# Swapping side chains on an antibody against a Pandoraea WGR domain

The surface covered by this antibody ran across a set of beta strands, over neighbouring loops and onto a helical stretch. It belonged to a WGR domain-containing protein from Pandoraea, and the binder was an Fv, made of paired heavy and light variable domains.

Here was the target: MKYTKYQDLHYHVSAVQRDNARWDAFYEILQPCDTGLKKVRTYQVQTAYGFESRHTALDDAERNARADIEEGIVRFH

And here was the starting design: VH: QVQLVQSGAEVKKPGASVKVSCKAFGYTFLDYDIHWVRQAPGQGLEWVGTILTVFDVTRYAQKFQGRVTMTRDTSISTAYMELSRLRSDDTAVYYCARAGEDDDTIYYDYWGQGTMVTVSS VL: DIQMTQSPSSVSASVGDRVTIACQASQSVSSLLNWYQQRPGKAPQLLIYKASTLHSGVPSRFSGSGSGTDFTLTINSLQPEDFATYYCQQLDKQPYTFGGGTKLEIK

Predicted structure:
């Protein structure tokens, strides 16, 4: 399974390289449901210049996903 | 068994478009991104681009920007590459490859069988 | 773009020989370099990633070394099935460029 559990939700992170060798980062947050996991939010991490490495991009996406879960902004209904 | 099965050979005229499919078997399609690589007859390998299968995000080599479109249909575990405004030097075998990941590294652990695209007048 | 230069472009060798293939990047790619084997009429197959890590199922007679700009693939005690074309690929900066290939032929 590609998803990491955090508190009562799950997240997945990914990164892709830009033309200028810097990286964009993405995350999605999922909620448990009757049959598995339901996508609640998909988001691109905001950055003007991109991240210096794939590792840094993934770390930032993870930090943002965890922060969103902690702040409750993705807990719906 | 992990397998990537591509669509059959295509013969096209200059100016036409071609769409190659790559169907995944034996693994969870969304667990891996897909890269596309081509090889002109008697030549080496050339990276065309990638699609992040979960996010539907694409990145293309600059020389193909504006002519290539990569898509996927997650309901049938299939990736696609479409190349438009074909010219004779687009004649090549086009491969899809599954991208495995390890720390900061990616690697193509499984490849499709290749699709020959021939562009001739 | 990062240019990847392979040498030699071809090499003739006998079963049992040791062969070394070089790959040089136009700028550092750290250790983000992979090696592939391609037999005639077949798709490439992964041999080594991260410069020196053997892919699962690859025989131990294959080894890789190097970092930065200079990389080496070594095949110890060549077998008949090793006669193929070998490509390096850098995965540090898009486009993820390949070397021009090294054709290994039976002598």
């Amino acid at each position: 399974m590609k998803y990491t559990k955090y508190q009562d939700l799950h997240y997945h992170v990914s990164a892709v390289q830009r033309d200028n060798a810097r990286w964009d980062a993405f995350y999605e947050i999922l909620q448990p449901c009757d049959t598995g996991l339901k996508k609640v939010r998909t988001y691109q991490v905001q950055t003007a210049y991109g991240f210096e490495s794939r590792h840094t991009a993934l770390d930032d996406a993870e930090r943002n996903a965890r922060a969103d879960i902690e702040e409750g902004i993705v807990r719906f209904h | 068994q992990v397998q990537l099965v591509q669509s059959g050979a295509e013969v096209k005229k200059p100016g036409a478009s071609v769409k190659v499919s790559c169907k995944a078997f034996g693994y969870t399609f969304l667990d891996y991104d897909i890269h596309w690589v081509r090889q002109a007859p008697g030549q080496g390998l050339e990276w065309v681009g990638t699609i992040l299968t979960v996010f539907d995000v694409t990145r293309y080599a600059q020389k193909f920007q504006g002519r290539v479109t990569m898509t996927r249909d997650t309901s049938i575990s299939t990736a696609y590459m479409e190349l438009s405004r074909l010219r004779s030097d687009d004649t090549a075998v086009y491969y899809c490859a599954r991208a495995g990941e390890d720390d900061d590294t990616i690697y193509y652990d499984y490849w499709g069988q290749g699709t020959m695209v021939t562009v001739s007048s | 773009d990062i240019q990847m230069t392979q040498s030699p472009s071809s090499v003739s060798a006998s079963v049992g020989d040791r062969v070394t293939i070089a790959c040089q990047a136009s700028q550092s790619v750290s250790s983000l370099l992979n090696w592939y084997q391609q037999r005639p009429g077949k798709a490439p197959q992964l041999l080594i990633y991260k410069a020196s890590t053997l892919h699962s199922g690859v025989p131990s007679r294959f080894s890789g070394s190097g970092s930065g700009t200079d990389f080496t693939l070594t095949i110890n005690s060549l077998q008949p099935e090793d006669f193929a074309t070998y490509y390096c690929q850098q995965l540090d900066k898009q486009p993820y460029t390949f070397g021009g290939g090294t054709k290994l032929e039976i002598k």

Every structure we will discuss was a computed model, and every outcome a prediction drawn from such models, with nothing measured. Numbering is sequential along each chain, and binder residues are labelled heavy or light. Each variant was made from the working design, meaning the best so far, and compared with it. The starting design had no reliable predicted position on the target.

## Heavy F55A and light K93F

We begin with heavy F55A and light K93F, which together weakened the modelled interaction. One swap removed an aromatic ring from CDR-H2, and the other put a ring in place of a positive charge in CDR-L3. Neither design docked convincingly, so contacts could not explain the loss.

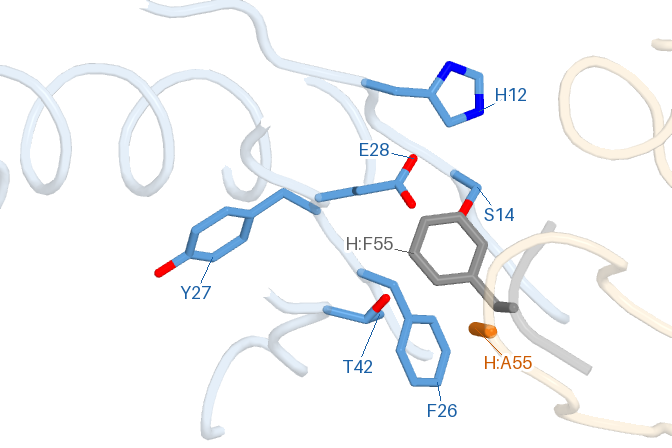
Heavy F55A is shown with the old side chain in gray, the new one in orange, and target residues including H12, F26 and Y27 in blue. Here and below, any dashes link polar atoms that lie close in one sampled model; the description keeps to bonds found in a majority of the models.

## Heavy T50W

With heavy T50W alone, the predicted interaction got weaker. A small polar side chain in CDR-H2 became a bulky aromatic one, but the binder's placement stayed uncertain, leaving no contacts to interpret.

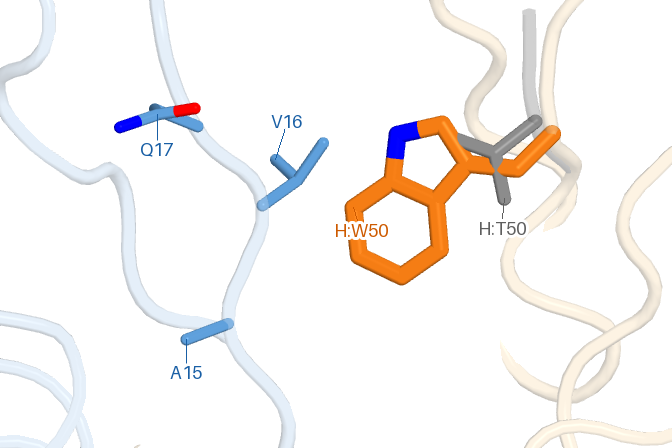
Heavy T50W appears beside target A15, V16 and Q17.

## Heavy F55T and light K93L

Pairing heavy F55T with light K93L gave a weaker modelled interaction. The CDR-H2 ring gave way to threonine and the CDR-L3 lysine to a hydrophobic leucine. Without a trustworthy pose, or either swap on its own, the cause remained open.

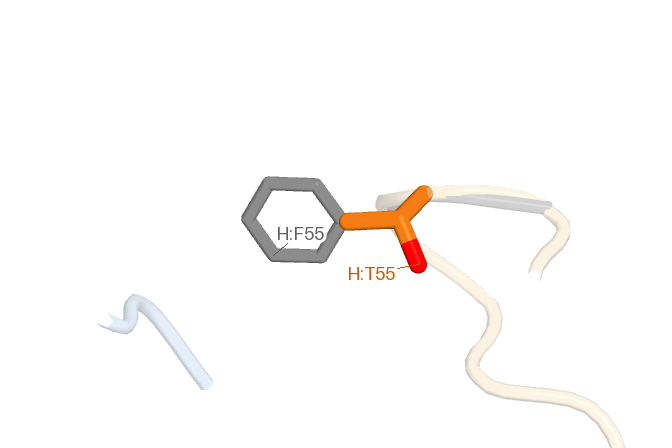
Heavy F55T is shown with the old binder laid onto the new pose and no target residue near enough to draw.

## Heavy R59V and light D92S

Predicted binding also fell with heavy R59V and light D92S. These swaps removed a positive charge from CDR-H2 and a negative one from CDR-L3. Again no dependable pose emerged to explain the result, and the start remained the working design.

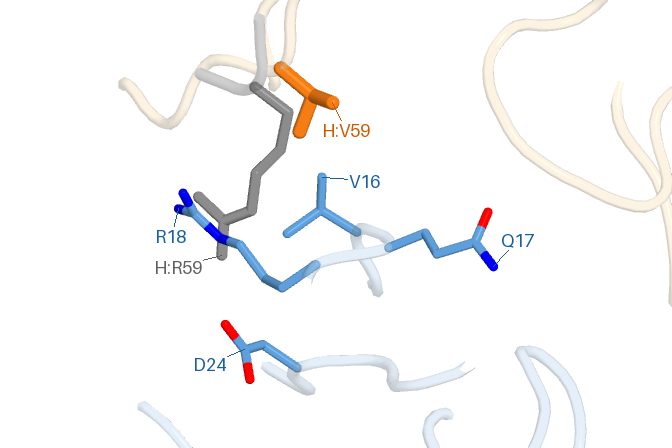
Heavy R59V is drawn with target V16, Q17, R18 and D24.

## Heavy V54A and light Q94L

Heavy V54A with light Q94L made the modelled interaction far stronger, and the binder now took up a well-defined position. Light L94, in CDR-L3, rested against target Q17 and R18. Heavy A54, in CDR-H2, only grazed target H12, E28 and K39.

Leucine can lie along the carbon stems of long polar side chains, and the smaller alanine may have let CDR-H2 approach the strands. Either could have mattered, since the swaps came together. Both entered the working design.

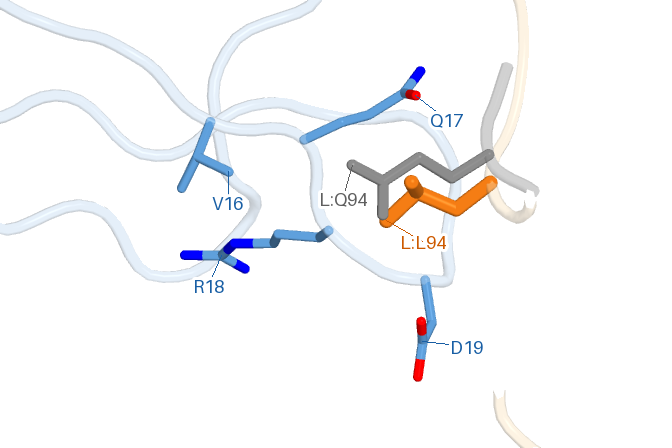
Light Q94L is shown among target V16, Q17, R18 and D19.

## Heavy L52V and heavy D104T

The combination of heavy L52V and heavy D104T weakened the predicted interaction. In CDR-H2, leucine had reached both target V16 and F26, whereas the shorter valine reached only V16. In CDR-H3, the aspartate had brushed target R54 and H55, and threonine kept no lasting contact. Lost hydrophobic packing was a plausible cause, though the CDR-H3 swap may have contributed.

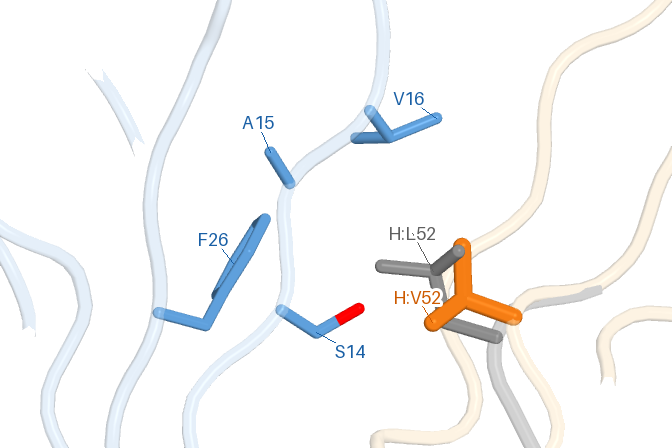
Heavy L52V appears with target S14, A15, V16 and F26.

## Heavy R59W and heavy E101I

After heavy R59W and heavy E101I, the modelled interaction was far weaker. Heavy R59 had lain against target V16, hydrogen bonded to the backbone of target Q17 and formed a salt bridge with target D24. Heavy E101, in CDR-H3, had touched target M1 and paired its charge with target R54. Hydrophobic replacements could supply neither salt bridge, which may be why the variant no longer had a reliable pose.

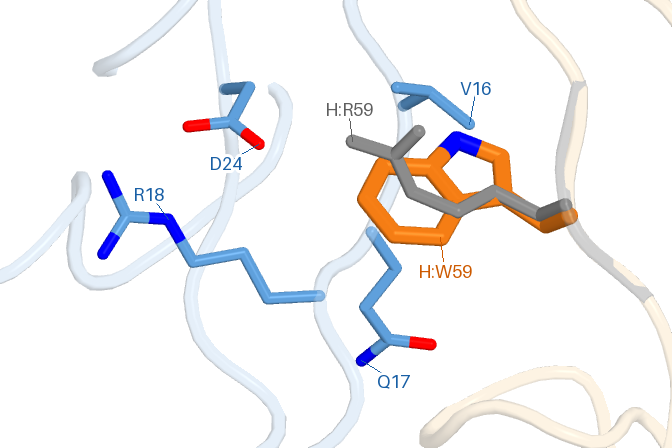
Heavy R59W is shown near target V16, Q17, R18 and D24, with the variant laid onto the earlier design's pose.

## Heavy F29L

Heavy F29L, in CDR-H1, left the computed interaction weaker. Neither side chain touched the target consistently, so any effect was probably indirect, perhaps through the ring's support of its own loop. Elsewhere, heavy D31 gained a hydrogen bond to target Y3, while light Y96 lost its packing against target Q17.

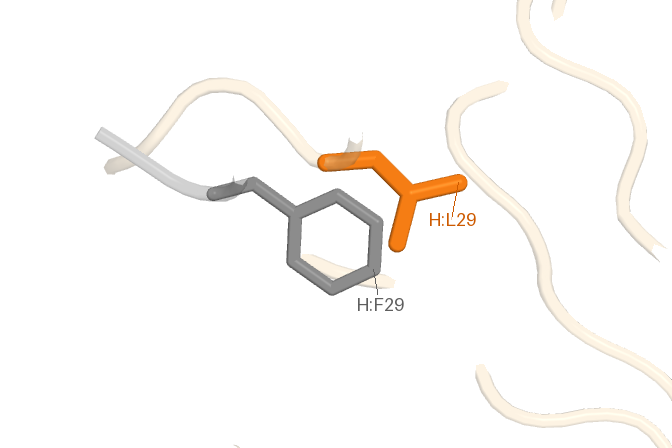
Heavy F29L is shown with no target residue close enough to draw.

## Heavy R59H

The single swap heavy R59H sharply weakened the modelled interaction, and the binder could no longer be placed with confidence. Histidine is shorter than arginine and mostly uncharged, so it probably could not span the distance to target D24 and the Q17 backbone. Here we have the importance of this CDR-H2 arginine in isolation, and the working design kept it.

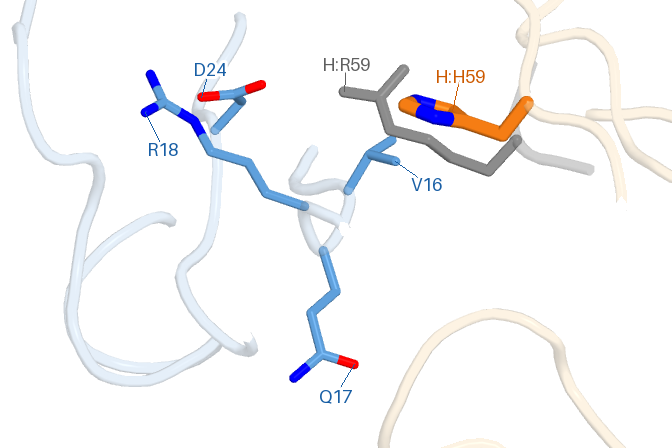
Heavy R59H is drawn beside target V16, Q17, R18 and D24.

## Heavy T50W and light D92K

Heavy T50W returned alongside light D92K, and the predicted interaction got stronger. Where threonine had only skimmed target V16, tryptophan lay against target V16, Q17 and W23. Light position 92 kept its hydrogen bond to target Q17, made through the binder's backbone. Heavy L30 also gained contact with target Y3, and heavy L52 with target A15.

The broad ring seemed to fill space over the strands. But remember that the same swap had hurt the starting design. Its value may have depended on the swaps adopted since, or the lysine may have supplied the gain. Both were carried forward.

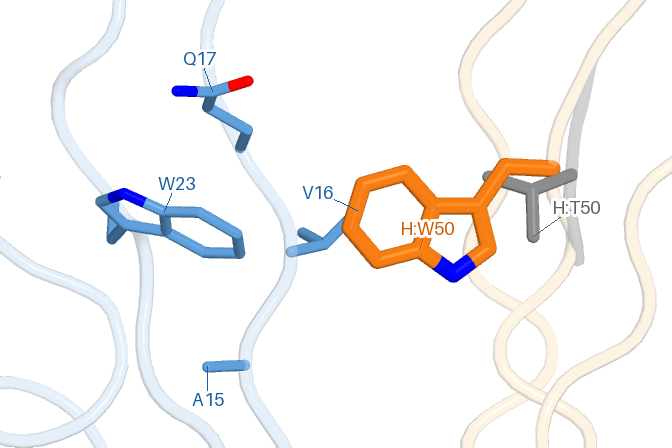
Heavy T50W is shown with target A15, V16, Q17 and W23.

## Heavy L52V and heavy D103S

A weaker modelled interaction followed heavy L52V with heavy D103S. Valine held on to target V16 but gave up A15 and F26. In CDR-H3, serine preserved the aspartate's packing and backbone hydrogen bond with target H55. Further off, heavy L30 lost target Y3, and heavy D31 lost its backbone bond to target M1. The contacts again pointed to the shortened leucine, although that swap was never tested alone.

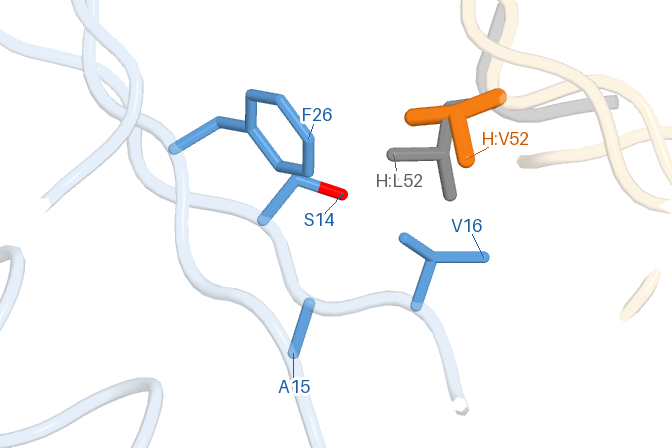
Heavy L52V is drawn against target S14, A15, V16 and F26.

## Heavy D103R

Reversing a CDR-H3 charge with heavy D103R strengthened the modelled interaction. The aspartate had engaged only target H55. Arginine kept those contacts, leaned on target M1 and L58, hydrogen bonded to the L58 backbone, and formed salt bridges with target D59 and E62. Nearby, heavy D31 gained packing against target Y3, and heavy E101 shifted from target M1 to K2.

A long, positive side chain appeared well suited to this acidic stretch of helix, and it joined the working design.

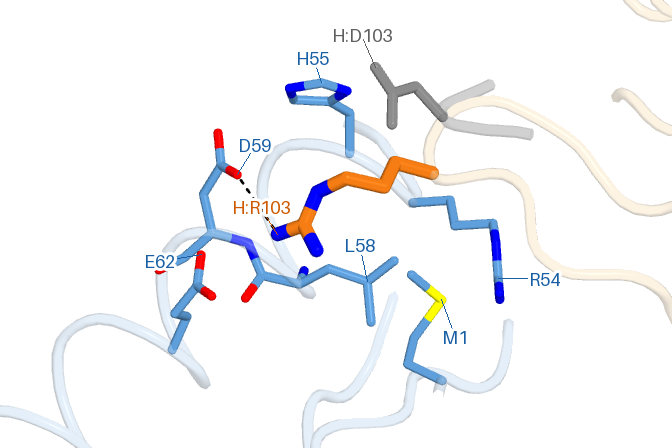
Heavy D103R appears among target M1, H55, L58, D59 and E62.

## Heavy Y32D

Heavy Y32D left the predicted interaction about the same. This CDR-H1 tyrosine had made only glancing contact with target K2, and aspartate did similarly little with target M1. Heavy D31 lost its packing against target K2 at no clear net cost. The position seemed peripheral, and tyrosine stayed.

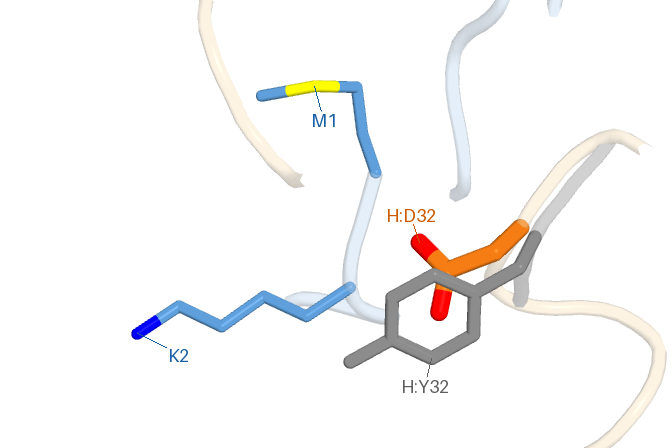
Heavy Y32D is shown near target M1 and K2.

## Heavy L52F

With heavy L52F, the modelled interaction became much weaker. Phenylalanine still met target V16 and F26, and traded target A15 for S14. However, heavy F55 lost its contacts with target S14 and Y27, and heavy D31 lost its backbone bond to target M1. The larger ring probably crowded its CDR-H2 neighbour and disturbed the wider fit.

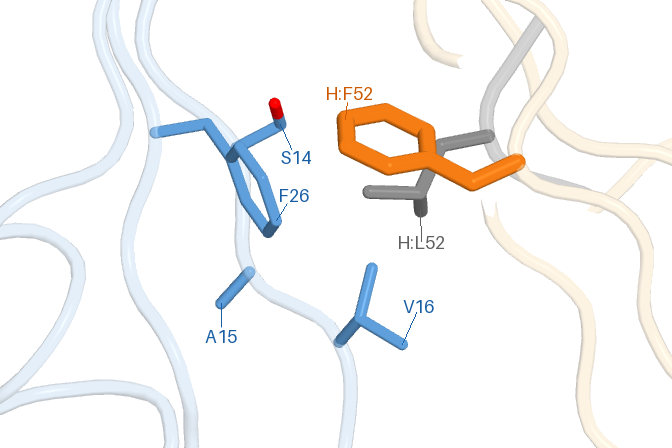
Heavy L52F is drawn with target S14, A15, V16 and F26.

## Heavy V57I and heavy R103E

Heavy V57I together with heavy R103E greatly weakened the predicted interaction. In CDR-H2, isoleucine touched target F26 just as valine had. Glutamate, though, lost the arginine's whole network and made only a backbone hydrogen bond to target R54. Heavy E101 regained a salt bridge with that residue, without rescuing the variant. Repulsion from target D59 and E62 was a likely cause, though a cost from isoleucine could not be excluded.

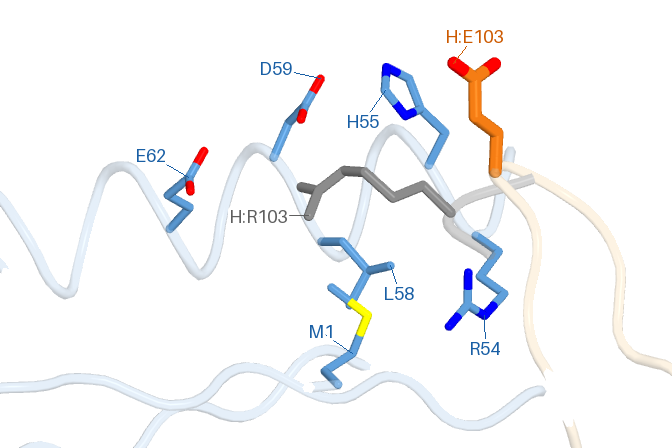
Heavy R103E appears beside target R54, H55, L58, D59 and E62.

## Heavy R103D and light L94Q

Restoring the starting residues through heavy R103D and light L94Q made the modelled interaction far weaker. Like glutamate, aspartate gave up the salt bridges to the helix and bonded through its backbone to target R54. Light Q94 exchanged leucine's packing against target Q17 for hydrogen bonds to target Q17 and D19. The earlier single swap suggested that losing the arginine explained part of the drop, while the glutamine's share was unresolved. Neither swap was kept.

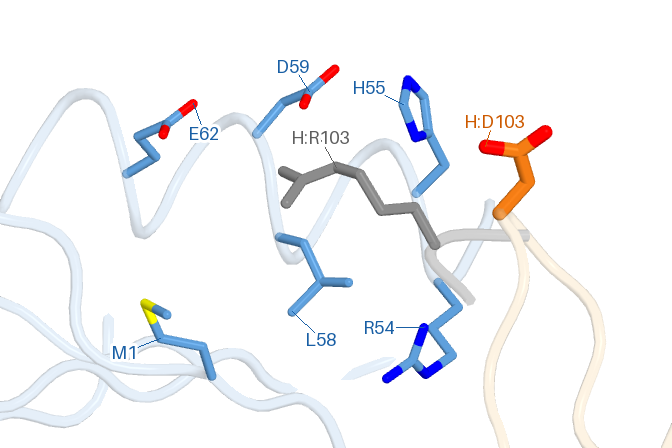
Heavy R103D is shown with target R54, H55, L58, D59 and E62.

## Heavy T50W, V54A and D103R with light D92K and Q94L

The best design overall carried these five swaps. Its modelled interaction was far stronger than that of the start, and its interface was predicted with confidence.

This was its sequence: VH: QVQLVQSGAEVKKPGASVKVSCKAFGYTFLDYDIHWVRQAPGQGLEWVGWILTAFDVTRYAQKFQGRVTMTRDTSISTAYMELSRLRSDDTAVYYCARAGEDRDTIYYDYWGQGTMVTVSS VL: DIQMTQSPSSVSASVGDRVTIACQASQSVSSLLNWYQQRPGKAPQLLIYKASTLHSGVPSRFSGSGSGTDFTLTINSLQPEDFATYYCQQLKKLPYTFGGGTKLEIK

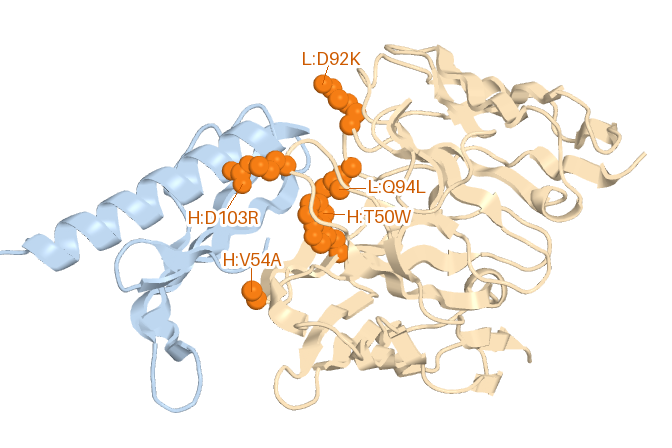
The whole final complex is shown with the target in pale blue, the binder in pale orange, and side chains that differ from the start as orange spheres.

## What this target asked of a binder

So what should you take away? Over the strands, the predictions favored a closely fitted hydrophobic CDR-H2. Heavy W50, L52 and V57 covered the patch around target V16, W23 and F26, while the ring of heavy F55 spread across target H12, S14, F26 and their neighbours, next to a small heavy A54. Heavy R59 supplied the reach and charge to meet target D24. On the light chain, L94, Y96 and the backbone of K92 gathered around target Q17. The gains involving heavy W50 and A54 and light K92 and L94 came only in pairs, so their individual worth stayed uncertain.

At the helix, the predictions favored arginine at heavy 103, facing target D59 and E62, while heavy D31 held the target's N-terminus. They argued against an acid at heavy 103, against replacing heavy R59, and against enlarging heavy L52 or, less certainly, shortening it. They also favored keeping the ring of heavy F29, even though it made no steady contact with the target.